# Nanobody variants against a Lysobacter PRC-barrel domain protein

Target, the PRC-barrel domain protein from Lysobacter: MDPQAPRLYADPRGIWRDDGAGRVHGIRWADIDGIDGYAIDVVDRKLIFVELGTVSGDSLELRTDWPGYREVATAMSVHLPGLDLDALKRLEFALPDDPPAVLWWRD

Starting nanobody, numbered sequentially along the chain: EVQLVESGGGLVQPGGSLRLSCAASGFTIRYERMYWVRQAPGKGLEWVSEIIPDPDYTKYADSVEGRFTISRDNAKNTLYLQMNSLRPEDTAVYYCAKRNFGGSDLEDLFASRGQGTLVTVSS

A model of the two together, with the target as the first chain:
């Protein structure tokens, strides 16, 4: 049980993570330099993360089971030239021992 | 701006205990993977512990498992490391860290860390 899972959404500015207490953190489309995906094994399930990074190394982590993720994933394929939505969908098959999958880099 | 400030280090005898704190600002630690890493004198960075959000799942280096406990207080946006049964080989500067994107080694991966807090375990 996660009493306060964040809510994810996207708009023309970027991707945003709302913690439910009025704090919103995010990343602007223009600032995204790369995106990795990976899986982590916890006791009774697998968690899948998508990490969006900037050139400075700052990053925003999204968990694929947080509310709003599907909308954000679709928005990534629209706003980021060359991003493969099928690669995002294939993350459901990622294994915890696999190295992070490179999903996108800005040219 | 991401900022991390470690505290709680000091001089302690073998077998003693310390609790380290890491005050975070510029992001909410609740939704991030957070780490403790350490650097012993004359050595490179060593990964110590990791906490993964929801539910909080924790991982430890073999050398500290059973003795150290990572935790966080989301209301205070603060990460902790409880260190028990301390040994001389635990002597190091301890850093809390947020993982950098694209890092190829431990120094790059954990470049987003605080100034560190020194723990000395000695008689």
């Amino acid at each position: 049980m996660d009493p306060q899972a964040p809510r994810l959404y996207a708009d023309p500015r970027g991707i945003w993570r709302d913690d439910g207490a009025g704090r919103v953190h995010g990343i602007r489309w223009a600032d995204i330099d790369g995106i990795d995906g990976y899986a982590i094994d916890v006791v009774d399930r697998k968690l899948i993360f998508v990490e969006l990074g900037t050139v400075s190394g700052d990053s925003l982590e999204l968990r694929t089971d947080w509310p709003g993720y599907r909308e954000v994933a679709t928005a990534m394929s629209v706003h980021l030239p060359g991003l493969d939505l099928d690669a995002l969908k294939r993350l459901e098959f990622a294994l915890p021992d696999d190295p992070p999958a490179v999903l996108w880099w800005r040219d | 701006e991401v900022q991390l400030v470690e505290s709680g280090g000091g001089l302690v005898q073998p077998g003693g205990s310390l609790r380290l704190s890491c005050a975070a600002s510029g992001f909410t630690i609740r939704y991030e993977r957070m780490y403790w890493v350490r650097q012993a004198p004359g050595k490179g960075l060593e990964w110590v512990s990791e906490i993964i959000p929801d539910p909080d799942y924790t991982k430890y280096a073999d050398s500290v498992e059973g003795r150290f406990t990572i935790s966080r207080d989301n209301a205070k946006n603060t990460l902790y490391l409880q260190m028990n049964s301390l040994r001389p080989e635990d002597t190091a500067v301890y850093y809390c860290a947020k993982r950098n994107f694209g890092g190829s080694d431990l120094e790059d991966l954990f470049a987003s860390r605080g100034q560190g807090t020194l723990v000395t375990v000695s008689s």

None of these binders was made or tested, so every structure and binding effect below is a prediction.

## Round 1: T28H/Y31F

In the binder's CDR1, T28 grazes target D19, R23 and H25, while Y31 rests against target P6, D19 and W66 and hydrogen bonds to the Q4 backbone. With both edits, the modelled interaction gets much stronger, and this variant becomes the reference.

H28 settles against target R23. F31 loses the hydrogen bond but contacts target Q4, A5, P6, R17, D19 and W66. A site lined by proline and tryptophan may prefer a ring without a hydroxyl, although either edit could account for the gain.

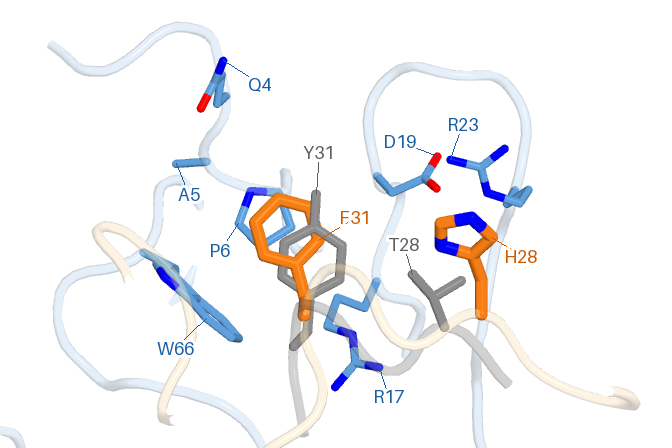
Y31F and T28H, with old side chains gray, new ones orange, and target residues including P6, D19, R23 and W66 blue. These views use one predicted model apiece and draw its polar contacts as dashes; only those that persist from model to model count as bonds in the text.

## Round 2: R33D/F101Y

Binder R33, in CDR1, forms a salt bridge with target E61, hydrogen bonds to Y38 and lies against I40 and F49. F101, in CDR3, covers target G34, I35, D36, E51, L52, G53 and G57. The modelled interaction becomes far weaker, and the reference stands.

No reliable pose emerges. Aspartate would plausibly be repelled by target E61, and the tyrosine's separate effect is unknown.

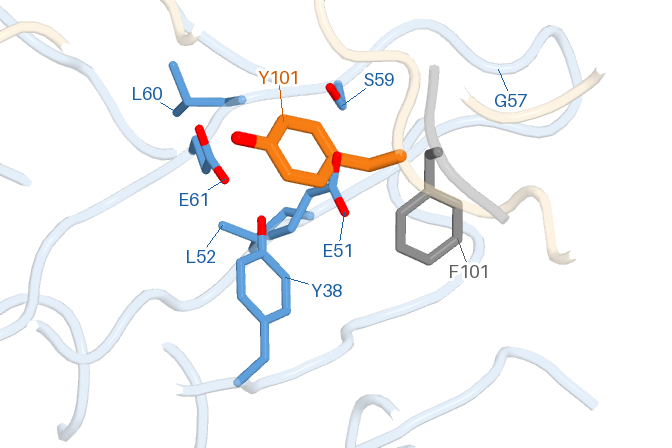
F101Y overlaid on the reference pose, near target E51, L52, G57 and S59.

## Round 3: R33I/R99S

These edits replace binder R33, paired with target E61, and CDR3's R99, which pairs with target E51 and hydrogen bonds to Y38. The result is a much weaker modelled interaction, so neither is kept.

The binder cannot be placed with confidence. Neither isoleucine nor serine can form a salt bridge, which probably leaves the target glutamates without partners.

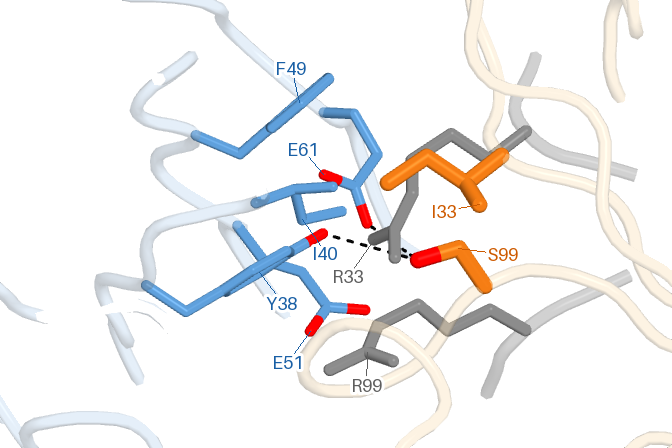
R33I and R99S beside target Y38, I40, F49, E51 and E61.

## Round 4: R30H/I52F/F101R

Binder R30 brushes target Q4, I52 in CDR2 touches target I40, and F101 covers the glycine-rich patch around target G53. The modelled interaction weakens sharply, leaving the reference unchanged.

The pose shifts. H30 finds no steady partner, F52 meets target Y38 and I40, and R101 forms a salt bridge with target D36 but loses the backbone hydrogen bond that F101 makes to target G57. Binder R33 also leaves target I40 and F49. The new charge pair seemingly cannot repay these losses.

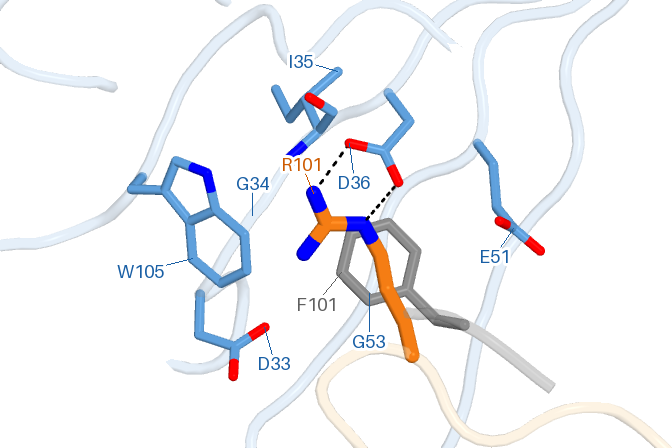
F101R among target G34, I35, D36, E51 and G53.

## Round 5: F27Y/F31Y/F101L

Binder F27 only skims target H25, F31 occupies the site by target P6 and W66, and F101 lies on the glycine-rich patch. Together the edits make the modelled interaction much weaker and are dropped.

The pose is too uncertain to show new contacts. The restored hydroxyl at 31 is one suspect. Another is leucine at 101, since glycines expose flat stretches of backbone that a ring may cover better.

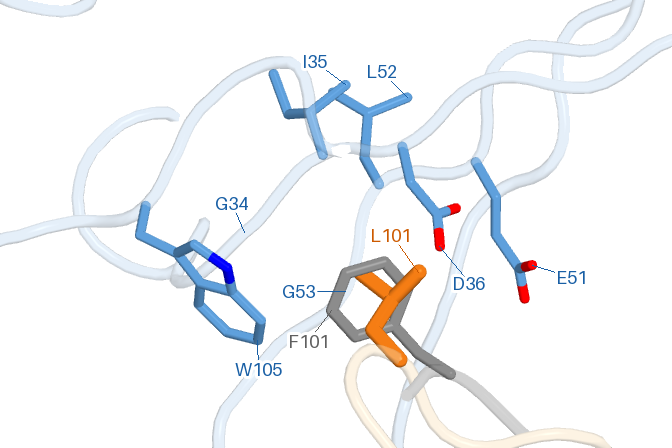
F101L with target G34, I35, D36, L52 and G53.

## Round 6: H28T/R30S

In the reference, binder H28 leans on target R23 and R30 makes only glancing contact with target Q4. The modelled interaction gets weaker, so the reference holds.

T28 still touches target R23, and S30 gains a hydrogen bond to target D19, so the local contacts do not explain the decline. Changes elsewhere may contribute: binder E32 approaches the like-charged target E61, and F101 loses target L52.

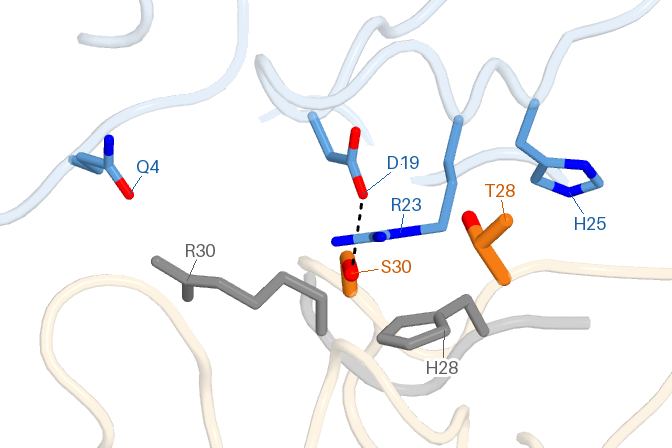
R30S and H28T near target Q4, D19, R23 and H25.

## Round 7: R99H/N100Y

Both edits fall in CDR3, where R99 engages target E51 and Y38, and N100 lightly touches target E51 and G57. A far weaker modelled interaction follows, and the pair is discarded.

H99 hydrogen bonds to target E51 and touches E61, while Y100 lies against target S56 and G57 and bonds to the S56 backbone. Histidine is shorter than arginine and mostly neutral, so the lost salt bridge may outweigh these additions.

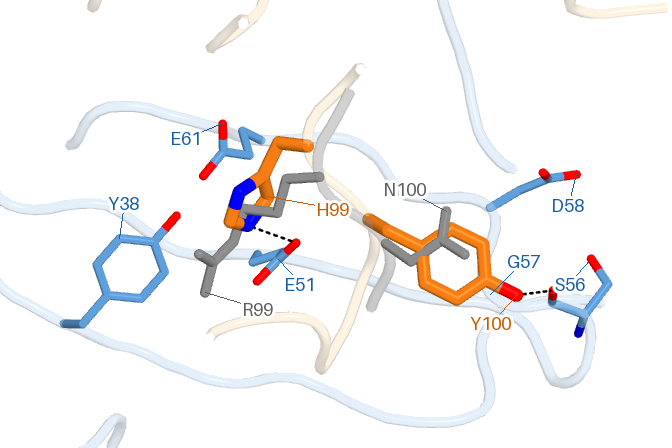
R99H and N100Y with target Y38, E51, S56, G57 and E61.

## Round 8: F27S/F31I/R33W

Within CDR1, F27 sits at the edge of target H25, F31 contacts target P6 and W66, and R33 pairs with target E61. The modelled interaction is greatly weakened, and no edit carries forward.

There is no dependable pose to inspect. Tryptophan at 33 removes a charge and adds rigid bulk, a likely cost that cannot be separated from losing the phenylalanines.

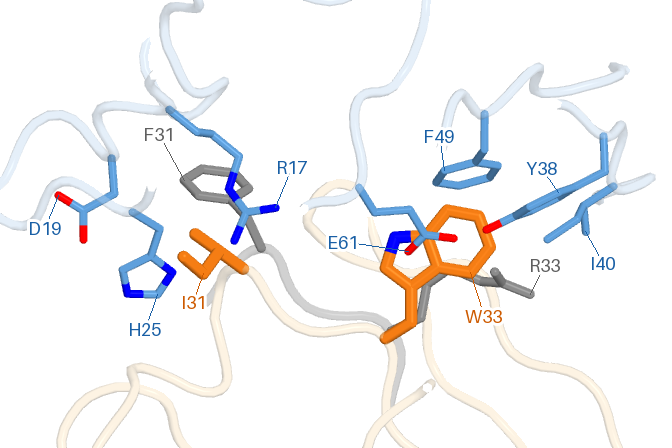
F31I and R33W superimposed on the reference pose, near target R17, D19, Y38, F49 and E61.

## Round 9: D54K/Y57F/F101Y

In CDR2, the D54 backbone hydrogen bonds to target R63, and Y57 rests on target V42 and L47. Binder F101 covers the glycine-rich patch. This combination leaves the modelled interaction far weaker and is set aside.

The binder's placement is uncertain. Lysine at 54 may be repelled by target R63. Y101 also appears in round 2, which hints that its hydroxyl fits poorly, though neither round isolates it.

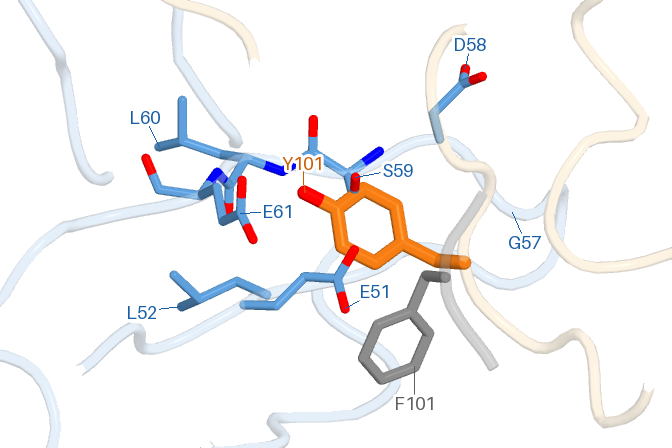
F101Y laid onto the reference pose, beside target E51, L52, G57 and D58.

## Round 10: H28L/F31V/R99M

Binder H28 contacts target R23, F31 fills the site at target P6 and W66, and R99 forms a salt bridge with target E51. The modelled interaction gets much weaker, and the reference remains.

No trustworthy pose results. Methionine has much of arginine's length without its charge, and valine may be too short to span the site that F31 fills. Any of the edits could contribute.

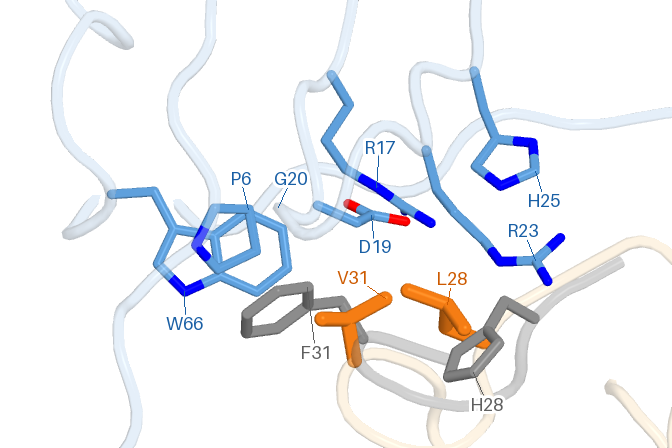
F31V and H28L near target P6, D19, R23, H25 and W66.

## Round 11: F31Y/N100D

Binder F31 nestles against target P6, R17, D19 and W66, whereas N100 hardly reaches target E51 and G57. The pair weakens the modelled interaction by a large margin and is not retained.

New contacts cannot be assigned reliably. Aspartate at 100 would bring negative charge near target E51, possibly compounding a penalty for the hydroxyl at 31.

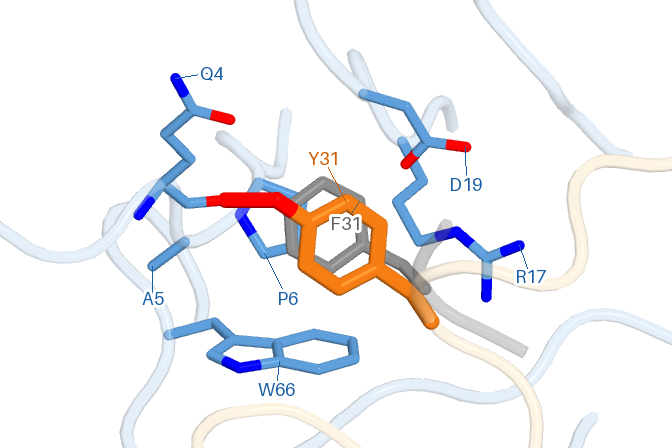
F31Y with target Q4, A5, P6, R17, D19 and W66.

## Round 12: F31Y/D56K

Binder F31, beside target P6 and W66, now changes along with D56, a CDR2 residue with no lasting target contact. Here the modelled interaction is far weaker, and the reference stays.

The pose is again unresolved. Because D56 has no steady partner to lose, suspicion falls mainly on the tyrosine, whose hydroxyl may be costly to remove from water. The charge reversal could still act at a distance.

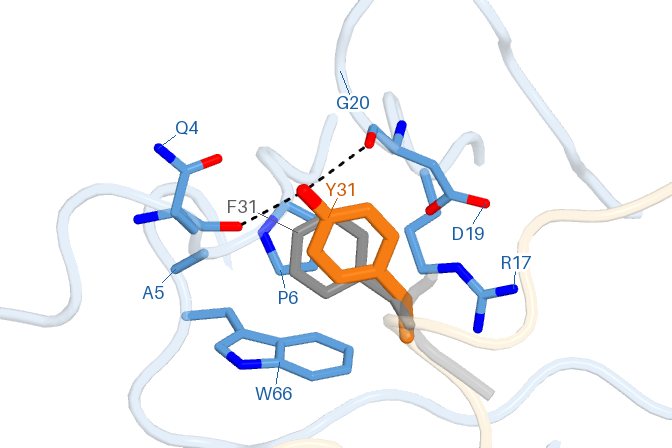
F31Y beside target P6, R17, D19, G20 and W66.

## Round 13: R30S/F31L

Binder R30 just reaches target Q4, and F31 contacts target Q4, A5, P6, R17, D19 and W66. The modelled interaction gets stronger, making this variant the new reference.

S30 hydrogen bonds to target D19, and L31 keeps target P6, R17, D19 and W66. Binder F27 gains contact with target H25, and binder D54 with target P6. Since R30S accompanies a decline in round 6, the compact, nonpolar leucine is a plausible source of the gain, though it is not isolated.

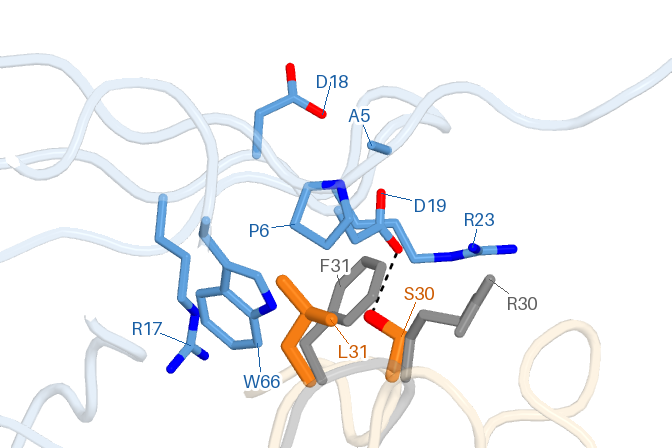
F31L and R30S among target P6, R17, D19, R23 and W66.

## Round 14: H28T/R33K/P53D

Binder H28 now touches target R23 and H25, R33 engages target Y38, I40, F49 and E61, and the backbone of P53 in CDR2 bonds to target R63. The modelled interaction turns much weaker, so all three edits are dropped.

T28 hydrogen bonds to target D19 and R23, and D53 forms a salt bridge with target R63. K33, however, scarcely reaches target Y38, I40 and E61. This suggests that position 33 needs arginine's reach and broad guanidinium group as well as its charge.

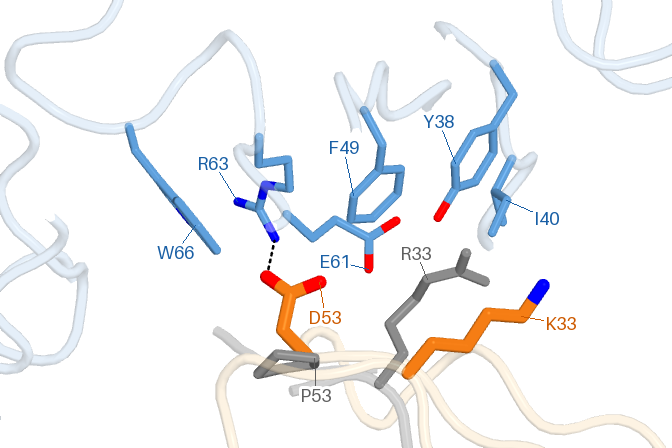
R33K and P53D with target Y38, I40, E61, R63 and W66.

## Round 15: F27N/S30R/F101W

Binder F27 lies against target H25, S30 bonds to target D19, and F101 covers the glycine-rich patch. These edits strengthen the modelled interaction, and the variant takes over as the reference.

N27 keeps the contact with target H25, and R30 bonds to the backbones of target Q4 and D19. W101 covers most of the same patch and preserves the backbone bond to target G57. Binder D54 adds a salt bridge with target R63 and a hydrogen bond to W66. The broad indole may suit this flat surface, but the gain belongs to the edits jointly.

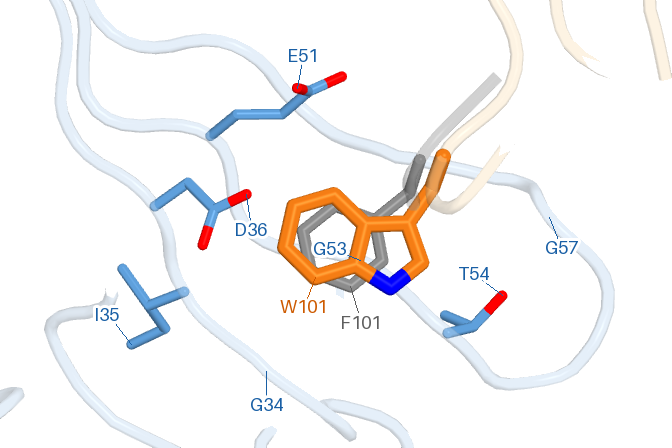
F101W against target G34, I35, D36, E51, G53 and G57.

## Round 16: L31W/K98Q

Binder L31 sits among target P6, R17, D19 and W66, while K98 in CDR3 grazes target S59. The modelled interaction weakens greatly, and the reference is retained.

W31 spreads toward target P3, Q4 and A5 but loses R17, and Q98 has no stable contact. Binder R30 lets go of target D19, and binder D54 of target P6. Tryptophan may be too bulky here, though the lost charge at 98 could also matter.

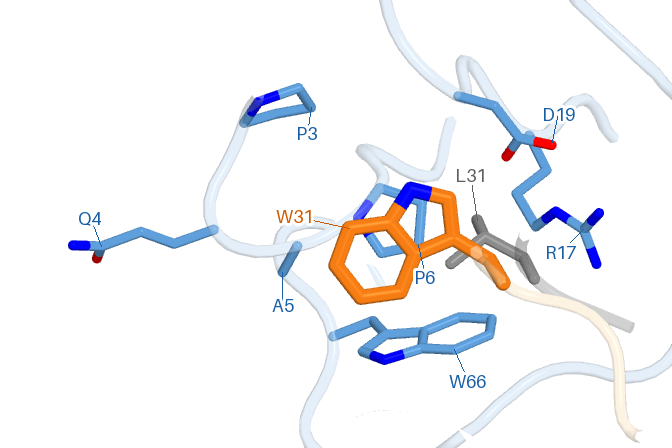
L31W near target P3, Q4, P6, R17, D19 and W66.

## Round 17: H28T/L31Y

Binder H28 rests on target R23, and L31 on target P6, R17, D19 and W66. Returning both to their starting residues makes the modelled interaction far weaker, so neither edit is kept.

T28 still meets target R23, and Y31 regains its bond to the target Q4 backbone. Binder N27, R30 and D54 lose their packing against target H25, D19 and P6, respectively. The pair probably seats CDR1 less well, consistent with round 1.

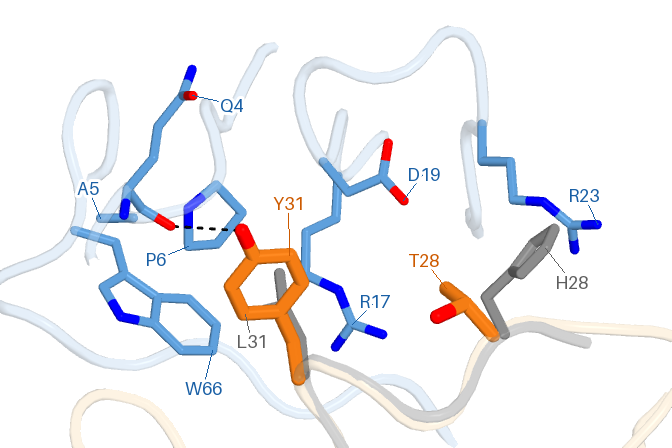
L31Y and H28T with target Q4, P6, D19, R23 and W66.

## The final design and what the target favors

The best design overall comes from round 15, with a much stronger modelled interaction than the start and a confidently predicted interface. It carries F27N/T28H/Y31L/F101W: EVQLVESGGGLVQPGGSLRLSCAASGNHIRLERMYWVRQAPGKGLEWVSEIIPDPDYTKYADSVEGRFTISRDNAKNTLYLQMNSLRPEDTAVYYCAKRNWGGSDLEDLFASRGQGTLVTVSS

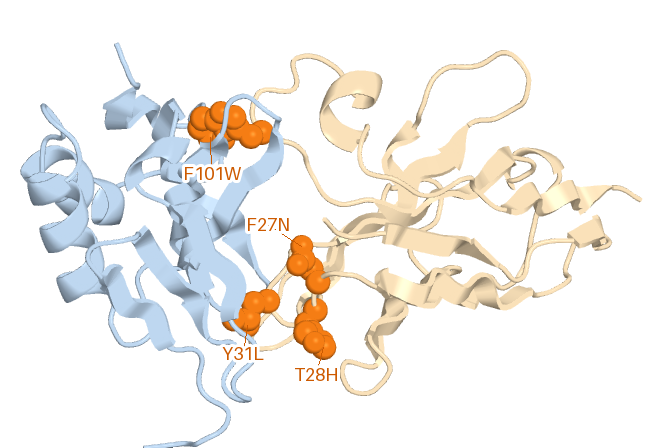
The final complex, with the target pale blue, the binder pale orange, and side chains that differ from the start as orange spheres.

Every round combines edits, so preferences at single positions are inferences. The predictions favor a nonpolar side chain of moderate size, leucine or phenylalanine, at binder position 31 against target P6 and W66. At 101 they favor tryptophan or phenylalanine over target G34, G53 and G57. Arginines at binder positions 33 and 99 suit target E61, E51 and Y38, histidine at 28 suits target R23, and aspartate at 54 complements target R63. Positions 27 and 30 appear more tolerant.

The predictions disfavor tyrosine at 31 most consistently. Variants with tryptophan, isoleucine or valine there, with tyrosine, leucine or arginine at 101, or with binder H28, R33 or R99 replaced also fare poorly. They argue against adding a hydrogen bond or salt bridge at the expense of the existing packing and arginine pairs.